# Substitutions in an antibody Fv modelled against a Cyanobium DUF2555 protein

The starting design was an antibody Fv of 223 residues, set against a DUF2555 domain-containing protein from unclassified Cyanobium, or possibly one domain of it. All structures and binding outcomes came from computational models of the complex, not from measurement.

Target: MSASITPQHLEAFDEAGVAELARRLEEDDYPSPFDGLADWHLMRALAIHRPDLARPYVHLVDQEPFDED

Starting design: VH: QVQLLESGAELARPGASVKLSCKASGYIFTDNNIQWVRQRPGQGLEWIGAILISLGETRYSQKFKGKATLTADTSSSTASMQLSSLASEDSAVYYCARDEYYMDYWGQGTSVTVSS VL: DIQMTQSPSSLSASLGGKVTITCKANQDIKKKLAWYQHKPGKGPRLLIYYADNLYSGISSRFSGSGSGRDYSFSISNLEPEDAATYYCLQSKKVPLTFGGGTKLEIK

Predicted complex (target, then binder):
Amino acid sequence: MSASITPQHLEAFDEAGVAELARRLEEDDYPSPFDGLADWHLMRALAIHRPDLARPYVHLVDQEPFDED
Amino acid sequence: QVQLLESGAELARPGASVKLSCKASGYIFTDNNIQWVRQRPGQGLEWIGAILISLGETRYSQKFKGKATLTADTSSSTASMQLSSLASEDSAVYYCARDEYYMDYWGQGTSVTVSS
Amino acid sequence: DIQMTQSPSSLSASLGGKVTITCKANQDIKKKLAWYQHKPGKGPRLLIYYADNLYSGISSRFSGSGSGRDYSFSISNLEPEDAATYYCLQSKKVPLTFGGGTKLEIK
């Protein structure tokens, strides 16, 4: 996802969109650990570039979500 | 229709390296991940790792760190696995699989035989 | 690592019968489990995903169930083509881990 996160994508988010992203990350609502990694990077980018929306959720991206075995 | 075509059988000597390829067709290559699995003779399936193509990230089972290196070439829709420092225990059939939330399409397998 | 204990390791059954295979995880995997059929010379075939969803194009003779740590897989009305090795796979955590497999023979 690193190449897919653009300023236009980040600017398109609203409060409801960030809340749903946060819900998926918090609940681990993904079929596998790989499906959540894209959302993790997106929330981290939001925490940097849209703190107005992401500030309540920065604890979800304090650490990378997947440790290699 | 989704298809994963794996490269042909490999015969190698101990200490050599081989590079296995997995050419994808029938879907948008960057929309999915590619996972690699092996089966040694008389053994069950073992997960090796995954390449998350759009993210440019890899994840490995600890057993295969330093042994396997996963790459992808988006211009040719090809995922590859290099196996280094081959030993007899690396003799196996190696599979690639498309990962759209689960491994739903698999290649036919590539046999790797390591012998002196 | 999440350990998957699959049983039995092998079984024989008659045409038209029913078999059940189990997988137990050493921690809650929240239904993030799939079942695969594997025949020699071919790639594995996805049968069931998310514990109990039948994959597209797969016969309804195959079914899955379970939650938490305990999962089951069944084949009804056994056909000769069902002779294969069956594996569960957990996708809750890296590394993904397979059960040890169950070799099914049809008598």

Residues are numbered sequentially along each chain, and binder residues are labelled heavy or light.

The Fv enclosed a hydrophobic helical patch on the target. Heavy Trp47, Ala50, Leu52 and Arg59 and light Val94 and Leu96 surrounded target Phe34, while heavy Leu52 and Leu55 covered target Leu37. Light Lys32, Ser91 and Lys92 engaged the target segment from Asp28 to Ser32, and heavy Tyr101 lay against target Pro31 and Asp35. Heavy Glu57 hydrogen-bonded to target His41, and heavy Arg59 and Lys65 formed salt bridges with target Glu64 and Glu68, respectively.

## 1. Heavy 55, light 91

Heavy Leu55Ile with light Ser91Thr left predicted binding about the same, and the starting sequence remained the working design. Heavy Ile55 added target His41 to the existing Leu37 contact. Light Thr91, which retains a hydroxyl, kept the hydrogen bond to the target Pro31 backbone and the contact with Ser32. Heavy Tyr102 also reached target Pro31, but these additions brought no evident advantage.

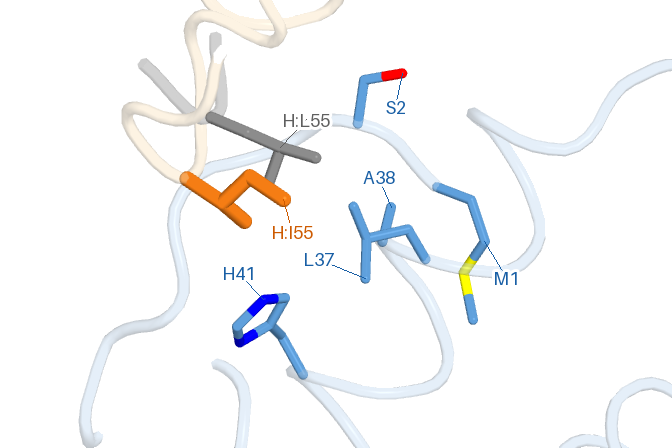
Heavy Leu55Ile near target Leu37, Ala38 and His41, with the old side chain gray, the new one orange and target residues blue. These views use one predicted model apiece and draw its polar contacts as dashes; the text counts only contacts that most of the models share.

## 2. Heavy 55, light 91

With heavy Leu55Phe and light Ser91Gln, predicted affinity was higher, and both entered the working design. The phenyl ring extended from target Leu37 across Ala38 and His41, while light Gln91 preserved the serine's contacts. Heavy Tyr102 met target Pro31, and light Val94 and Pro95 met target Glu68. Broader coverage of the helix may have helped, although neither substitution was tested alone.

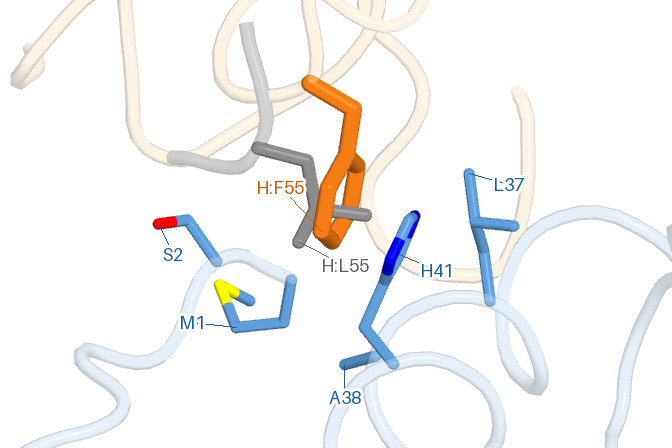
Heavy Leu55Phe beside target Leu37, Ala38 and His41.

## 3. Light 32 and 94

The variant carrying light Lys32Thr and Val94Ala underperformed in silico and was dropped. Light Lys32 had formed a salt bridge with target Asp28 and hydrogen bonds to the Asp28 and Tyr30 backbone; the short, neutral threonine only rested against Pro31. Light Ala94 touched target Phe66 but gave up Pro33, Phe34 and Glu68. Either loss could have outweighed the new contacts elsewhere.

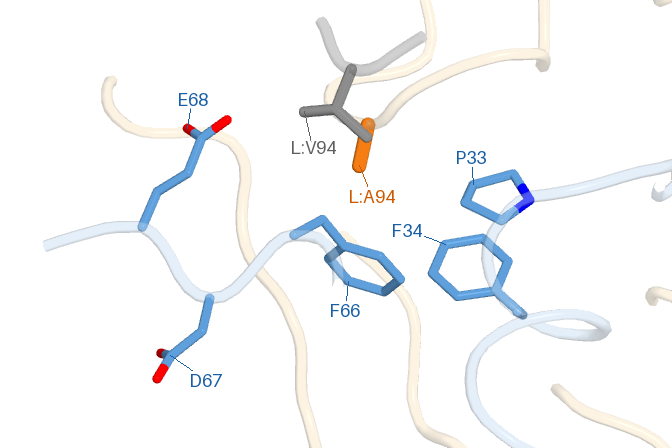
Light Val94Ala with target Pro33, Phe34, Phe66 and Glu68.

## 4. Heavy 52

Heavy Leu52Glu alone made the Fv far less likely to bind, by the model, and was rejected. Leucine had covered target Phe34 and Leu37, whereas the variant could not be placed reliably. Burying a carboxylate against these nonpolar side chains would cost it its hydration without offering a partner, a plausible cause.

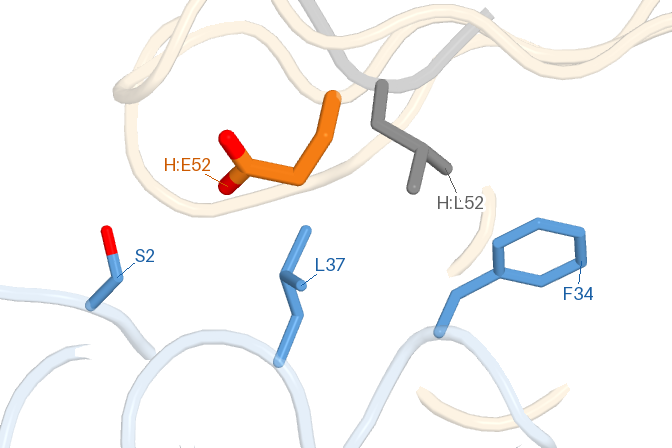
Heavy Leu52Glu near target Phe34 and Leu37.

## 5. Heavy 50, 52, 54 and 101

Predicted binding was weaker with heavy Ala50Pro, Leu52Phe, Ser54Val and Tyr101Phe, and none was kept. The binding mode became uncertain, so no new contacts could be assigned. Proline and a larger ring may have disturbed the fit of heavy 50 and 52 around target Phe34. Heavy 101 also lost its hydroxyl near target Asp35, while heavy Ser54 had had no stable partner.

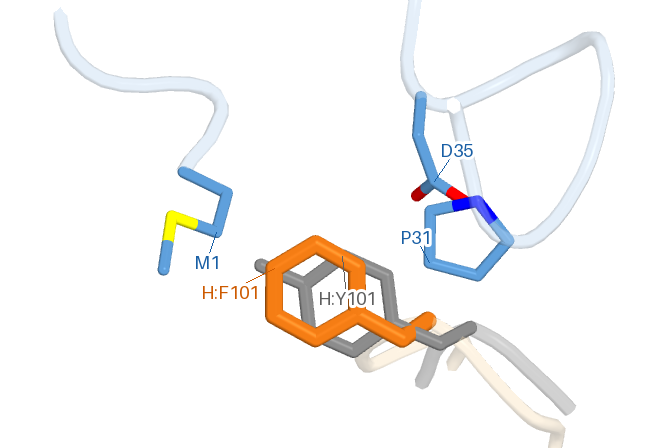
Heavy Tyr101Phe beside target Pro31 and Asp35.

## 6. Heavy 55, light 92

Combining heavy Phe55Leu with light Lys92Arg gave lower predicted affinity, so the working design stood. Leucine still reached target Leu37, Ala38 and His41, and arginine kept the salt bridge to target Asp28. Light Val94 and Pro95 lost target Glu68, but the contacts did not clearly explain the decline.

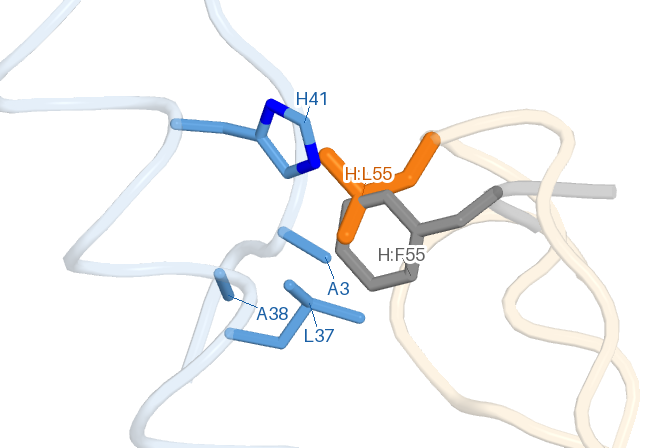
Heavy Phe55Leu against target Leu37, Ala38 and His41.

## 7. Heavy 52, 54, 55 and 101

Heavy Leu52Arg, Ser54Asn, Phe55Tyr and Tyr101Phe together underperformed by a wide margin in silico and were discarded. No dependable arrangement of the complex emerged. A charge again replaced the leucine beside target Phe34 and Leu37, making heavy Arg52 a likely contributor, though the other substitutions could not be excluded.

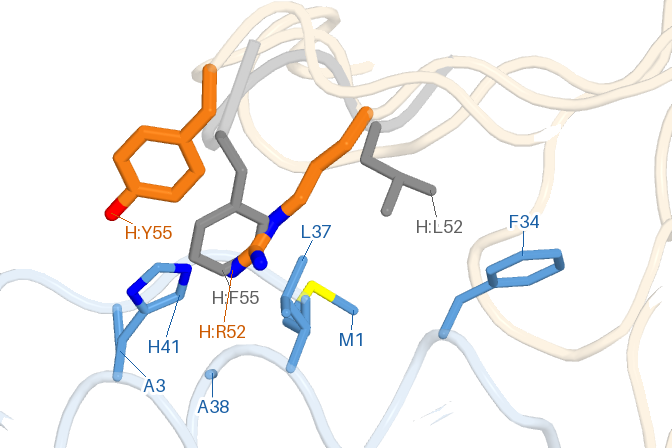
Heavy Phe55Tyr and Leu52Arg, laid onto the earlier design's pose, near target Phe34, Leu37, Ala38 and His41.

## 8. Heavy 55, light 93

Predicted affinity was essentially unchanged by heavy Phe55Trp and light Lys93Asn, which were not adopted. The indole covered the same target residues as the phenyl ring, Leu37, Ala38 and His41, suggesting room for bulk here. Light 93 only grazed target Pro33 in either form. The light-chain contacts with target Glu68 disappeared again, this time without apparent cost.

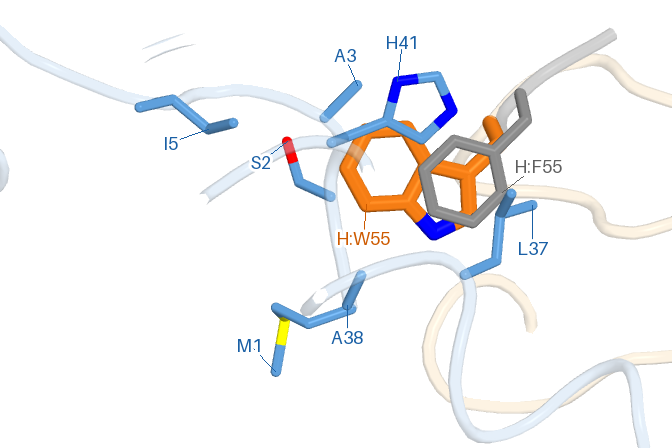
Heavy Phe55Trp alongside target Leu37, Ala38 and His41.

## 9. Heavy 31, 52 and 59, light 91

The set of heavy Asp31Met, Leu52Trp and Arg59Lys with light Gln91Leu had much weaker predicted binding and was set aside. Its position on the target was unresolved. Tryptophan may have crowded target Phe34, which heavy Arg59 had also contacted, and a leucine side chain at light 91 cannot hydrogen-bond to the target Pro31 backbone. Heavy Asp31 had been peripheral.

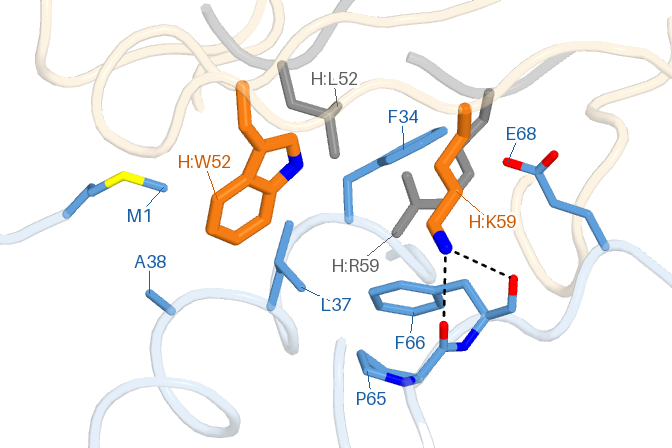
Heavy Arg59Lys and Leu52Trp near target Phe34, Leu37 and Phe66.

## 10. Heavy 101

The single substitution heavy Tyr101Ser outperformed the working design in silico and was carried forward. Tyrosine had leaned against target Pro31 and Asp35; serine kept the Pro31 contact and hydrogen-bonded to Asp35. A small hydroxyl donor probably suited that carboxylate better than the face of a bulky ring. Light Val94 also exchanged target Glu68 for Phe66.

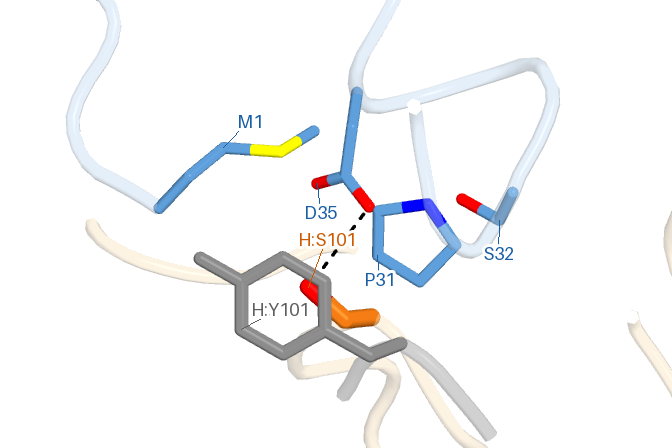
Heavy Tyr101Ser with target Pro31, Ser32 and Asp35.

## 11. Heavy 100

Heavy Glu100Lys made no appreciable difference to predicted binding and was not retained. The glutamate had only brushed target Met1, and the lysine found no lasting partner, which probably explains why charge reversal was tolerated. The salt bridge between light Lys92 and target Asp28 lapsed without an evident penalty.

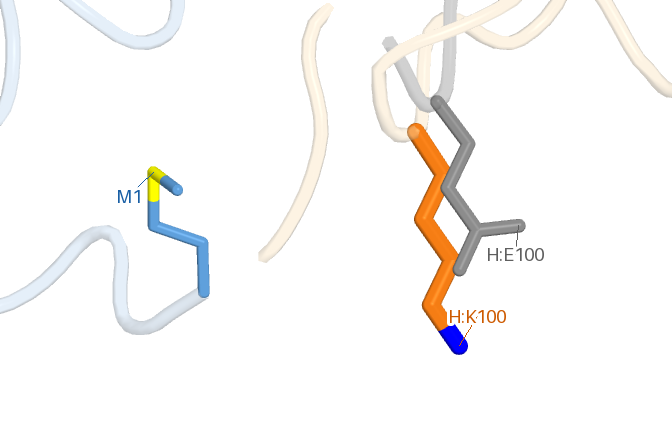
Heavy Glu100Lys and target Met1.

## 12. Heavy 35 and 52

With heavy Gln35Trp and Leu52Ile, the Fv was less likely to bind, by the model, and both were dropped. Tryptophan turned a marginal contact with target Phe34 into a full one, and isoleucine retained Phe34 and Leu37. Heavy Phe55 regained target Leu37, while light Val94 lost target Phe66. The contacts gave no clear explanation, although added bulk or altered branching may have strained the pocket.

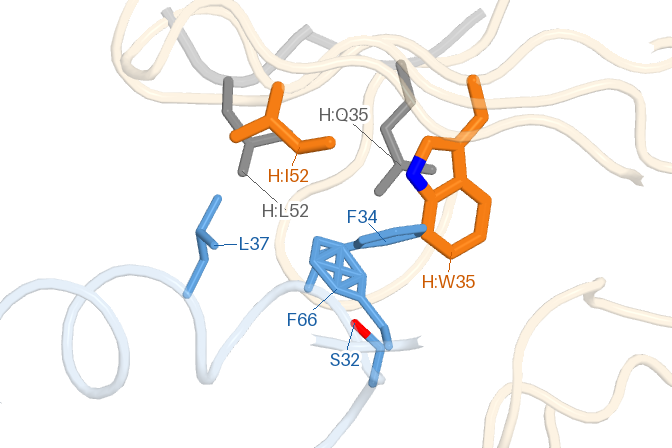
Heavy Leu52Ile and Gln35Trp around target Phe34 and Leu37.

## 13. Heavy 54 and 55

Heavy Ser54Gly plus Phe55Leu performed on a par with the working design in silico, and it stayed unchanged. Serine and glycine each merely skimmed the target's N-terminus. Leucine touched target Leu37 as well as the Ala38 and His41 covered by phenylalanine, and light Lys92 lost its salt bridge. A ring at heavy 55 thus appeared dispensable in this setting.

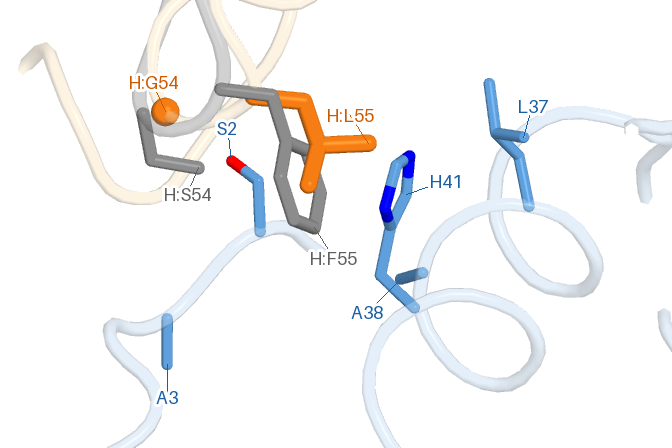
Heavy Phe55Leu and Ser54Gly near target Ser2, Ala3, Leu37, Ala38 and His41.

## 14. Heavy 53, 55 and 99, light 91

Predicted affinity fell with heavy Ile53Pro, Phe55Leu and Asp99Glu and light Gln91Asn, and the set was rejected. Heavy Glu99 gained a hydrogen bond to target Ser32, and heavy Leu55 kept target Ala38 and His41. Light Asn91 held the target Pro31 backbone but lost Ser32. Light Lys32 also lost its salt bridge to target Asp28, and light Leu96 left target Pro33. Those losses may have mattered, as might a proline constraining CDR-H2 from heavy 53, which itself lay off the interface.

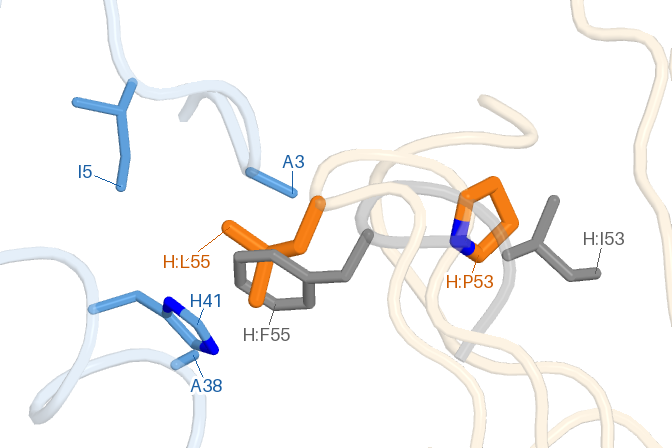
Heavy Phe55Leu and Ile53Pro with target Ala3, Ile5, Ala38 and His41.

## 15. Heavy 55 and 101, light 91 and 92

Heavy Phe55Leu and Ser101Tyr with light Gln91Ser and Lys92Arg gave much lower predicted affinity and were not kept. The model found no convincing orientation. These substitutions undid the changes adopted so far, including the serine that bonded to target Asp35, and reintroduced the arginine from round 6. Their individual shares could not be separated.

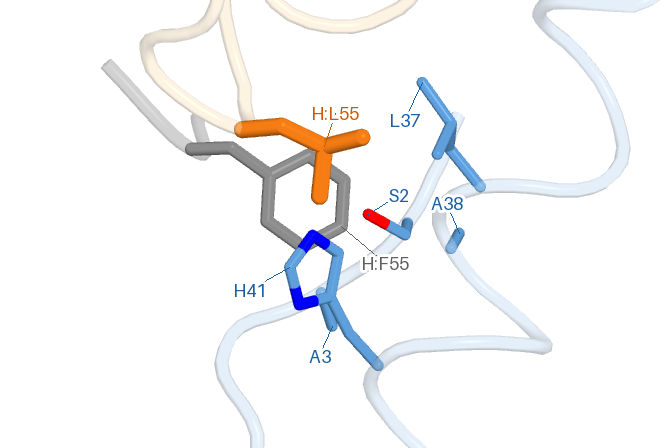
Heavy Phe55Leu near target Leu37, Ala38 and His41.

## 16. Heavy 31, 52 and 57, light 96

A variant with heavy Asp31Leu, Leu52Asp and Glu57Asp and light Leu96Asp was far less likely to bind, by the model, and was abandoned. Its contacts could not be determined with confidence. Carboxylates replaced the leucines facing target Pro33, Phe34 and Leu37, probably a poor match for that nonpolar surface. Shortening heavy Glu57 may also have broken its hydrogen bond to target His41.

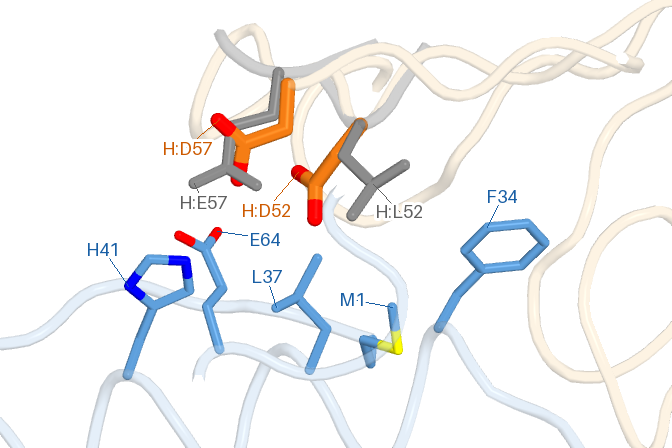
Heavy Leu52Asp and Glu57Asp, laid onto the earlier design's pose, near target Phe34, Leu37, His41 and Glu64.

## 17. Heavy 54, light 30, 93 and 94

Heavy Ser54Asp with light Lys30Arg, Lys93Arg and Val94Met produced stronger predicted binding and became the working design. Where serine had scarcely reached the target, heavy Asp54 hydrogen-bonded to target Ser2, Ser4 and the Ala3 backbone; carboxylates are good acceptors for hydroxyls and amides. Light Arg30 gained a hydrogen bond to the target Glu27 backbone. Light Met94 kept target Pro33 and Phe34 but lost Phe66, and light Arg93 stayed marginal.

The salt bridges of heavy Arg59 and light Lys92 disappeared, as did the like-charge approach of heavy Glu57 to target Glu64. The new hydrogen bonds were a plausible, though not isolated, source of the gain.

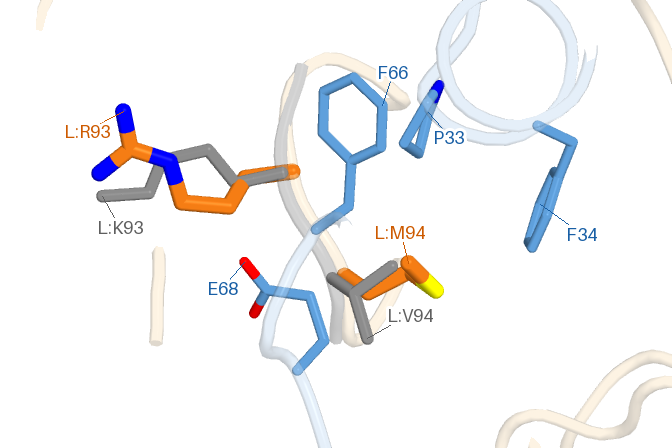
Light Val94Met and Lys93Arg beside target Pro33, Phe34, Phe66 and Glu68.

## 18. Heavy 32, 59, 99 and 100

Heavy Asn32Tyr, Arg59His, Asp99Glu and Glu100Tyr made the Fv more likely to bind, by the model, and all were adopted. The longer heavy Glu99 hydrogen-bonded to target Ser32 and met Phe34, despite approaching the like-charged Asp35. Heavy His59 contacted target Leu37 where arginine had contacted Phe34, and heavy Trp47 also lost Phe34. Neither tyrosine held a target contact. Heavy Glu99 may have helped, but it had also appeared in round 14, where predicted affinity fell.

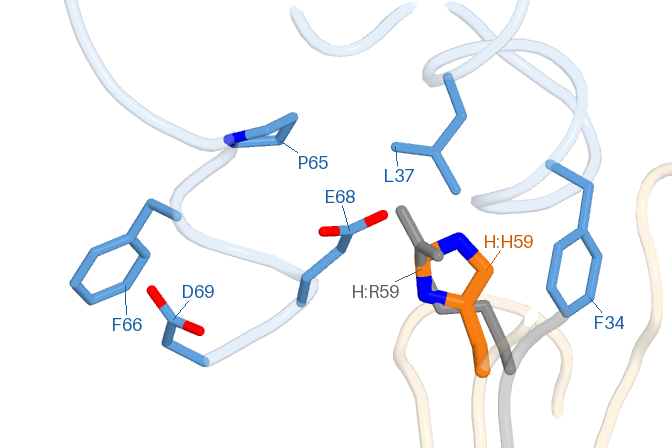
Heavy Arg59His near target Phe34, Leu37 and Phe66.

## Final design and target preferences

The design from round 18 was the best overall, with much stronger predicted binding than the start and a confidently modelled interface. In that complex, light Arg93 also formed a salt bridge with target Asp67.

Final design: VH: QVQLLESGAELARPGASVKLSCKASGYIFTDYNIQWVRQRPGQGLEWIGAILIDFGETHYSQKFKGKATLTADTSSSTASMQLSSLASEDSAVYYCAREYSYMDYWGQGTSVTVSS VL: DIQMTQSPSSLSASLGGKVTITCKANQDIRKKLAWYQHKPGKGPRLLIYYADNLYSGISSRFSGSGSGRDYSFSISNLEPEDAATYYCLQQKRMPLTFGGGTKLEIK

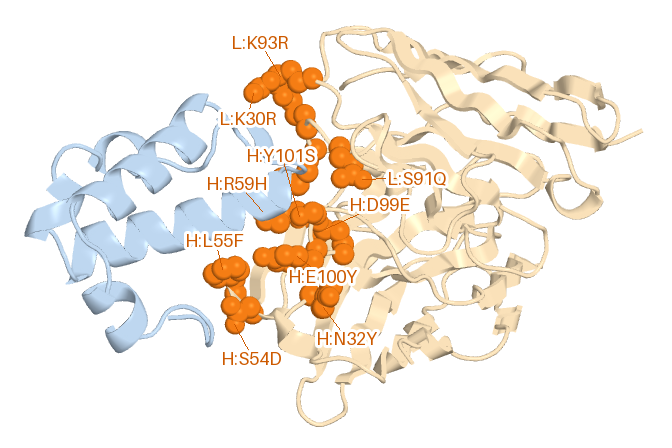
The final complex, with the target pale blue, the binder pale orange and side chains differing from the start as orange spheres.

The predictions favored a close-fitting, largely nonpolar enclosure for target Pro33, Phe34 and Leu37, built from heavy Ala50 and Leu52 and light Met94 and Leu96. Heavy 55, over target Ala38 and His41, accepted several large hydrophobic side chains.

Around this core they favored polar groups with specific partners. The clearest case was a small hydroxyl at heavy 101 for target Asp35. Others, supported by contacts and combined substitutions, were heavy Asp54 for the target's N-terminal loop, heavy Glu57 for target His41 and heavy Glu99 for target Ser32. On the light chain, basic side chains at 30 and 32 and a hydrogen-bond donor at 91 matched the target stretch from Glu27 to Pro31.

The predictions argued most directly against burying a charge at heavy 52, and every variant that replaced its leucine fared worse. Less certainly, they disfavored crowding target Phe34, placing an acid at light 96, and shortening light Lys32 and Val94 together.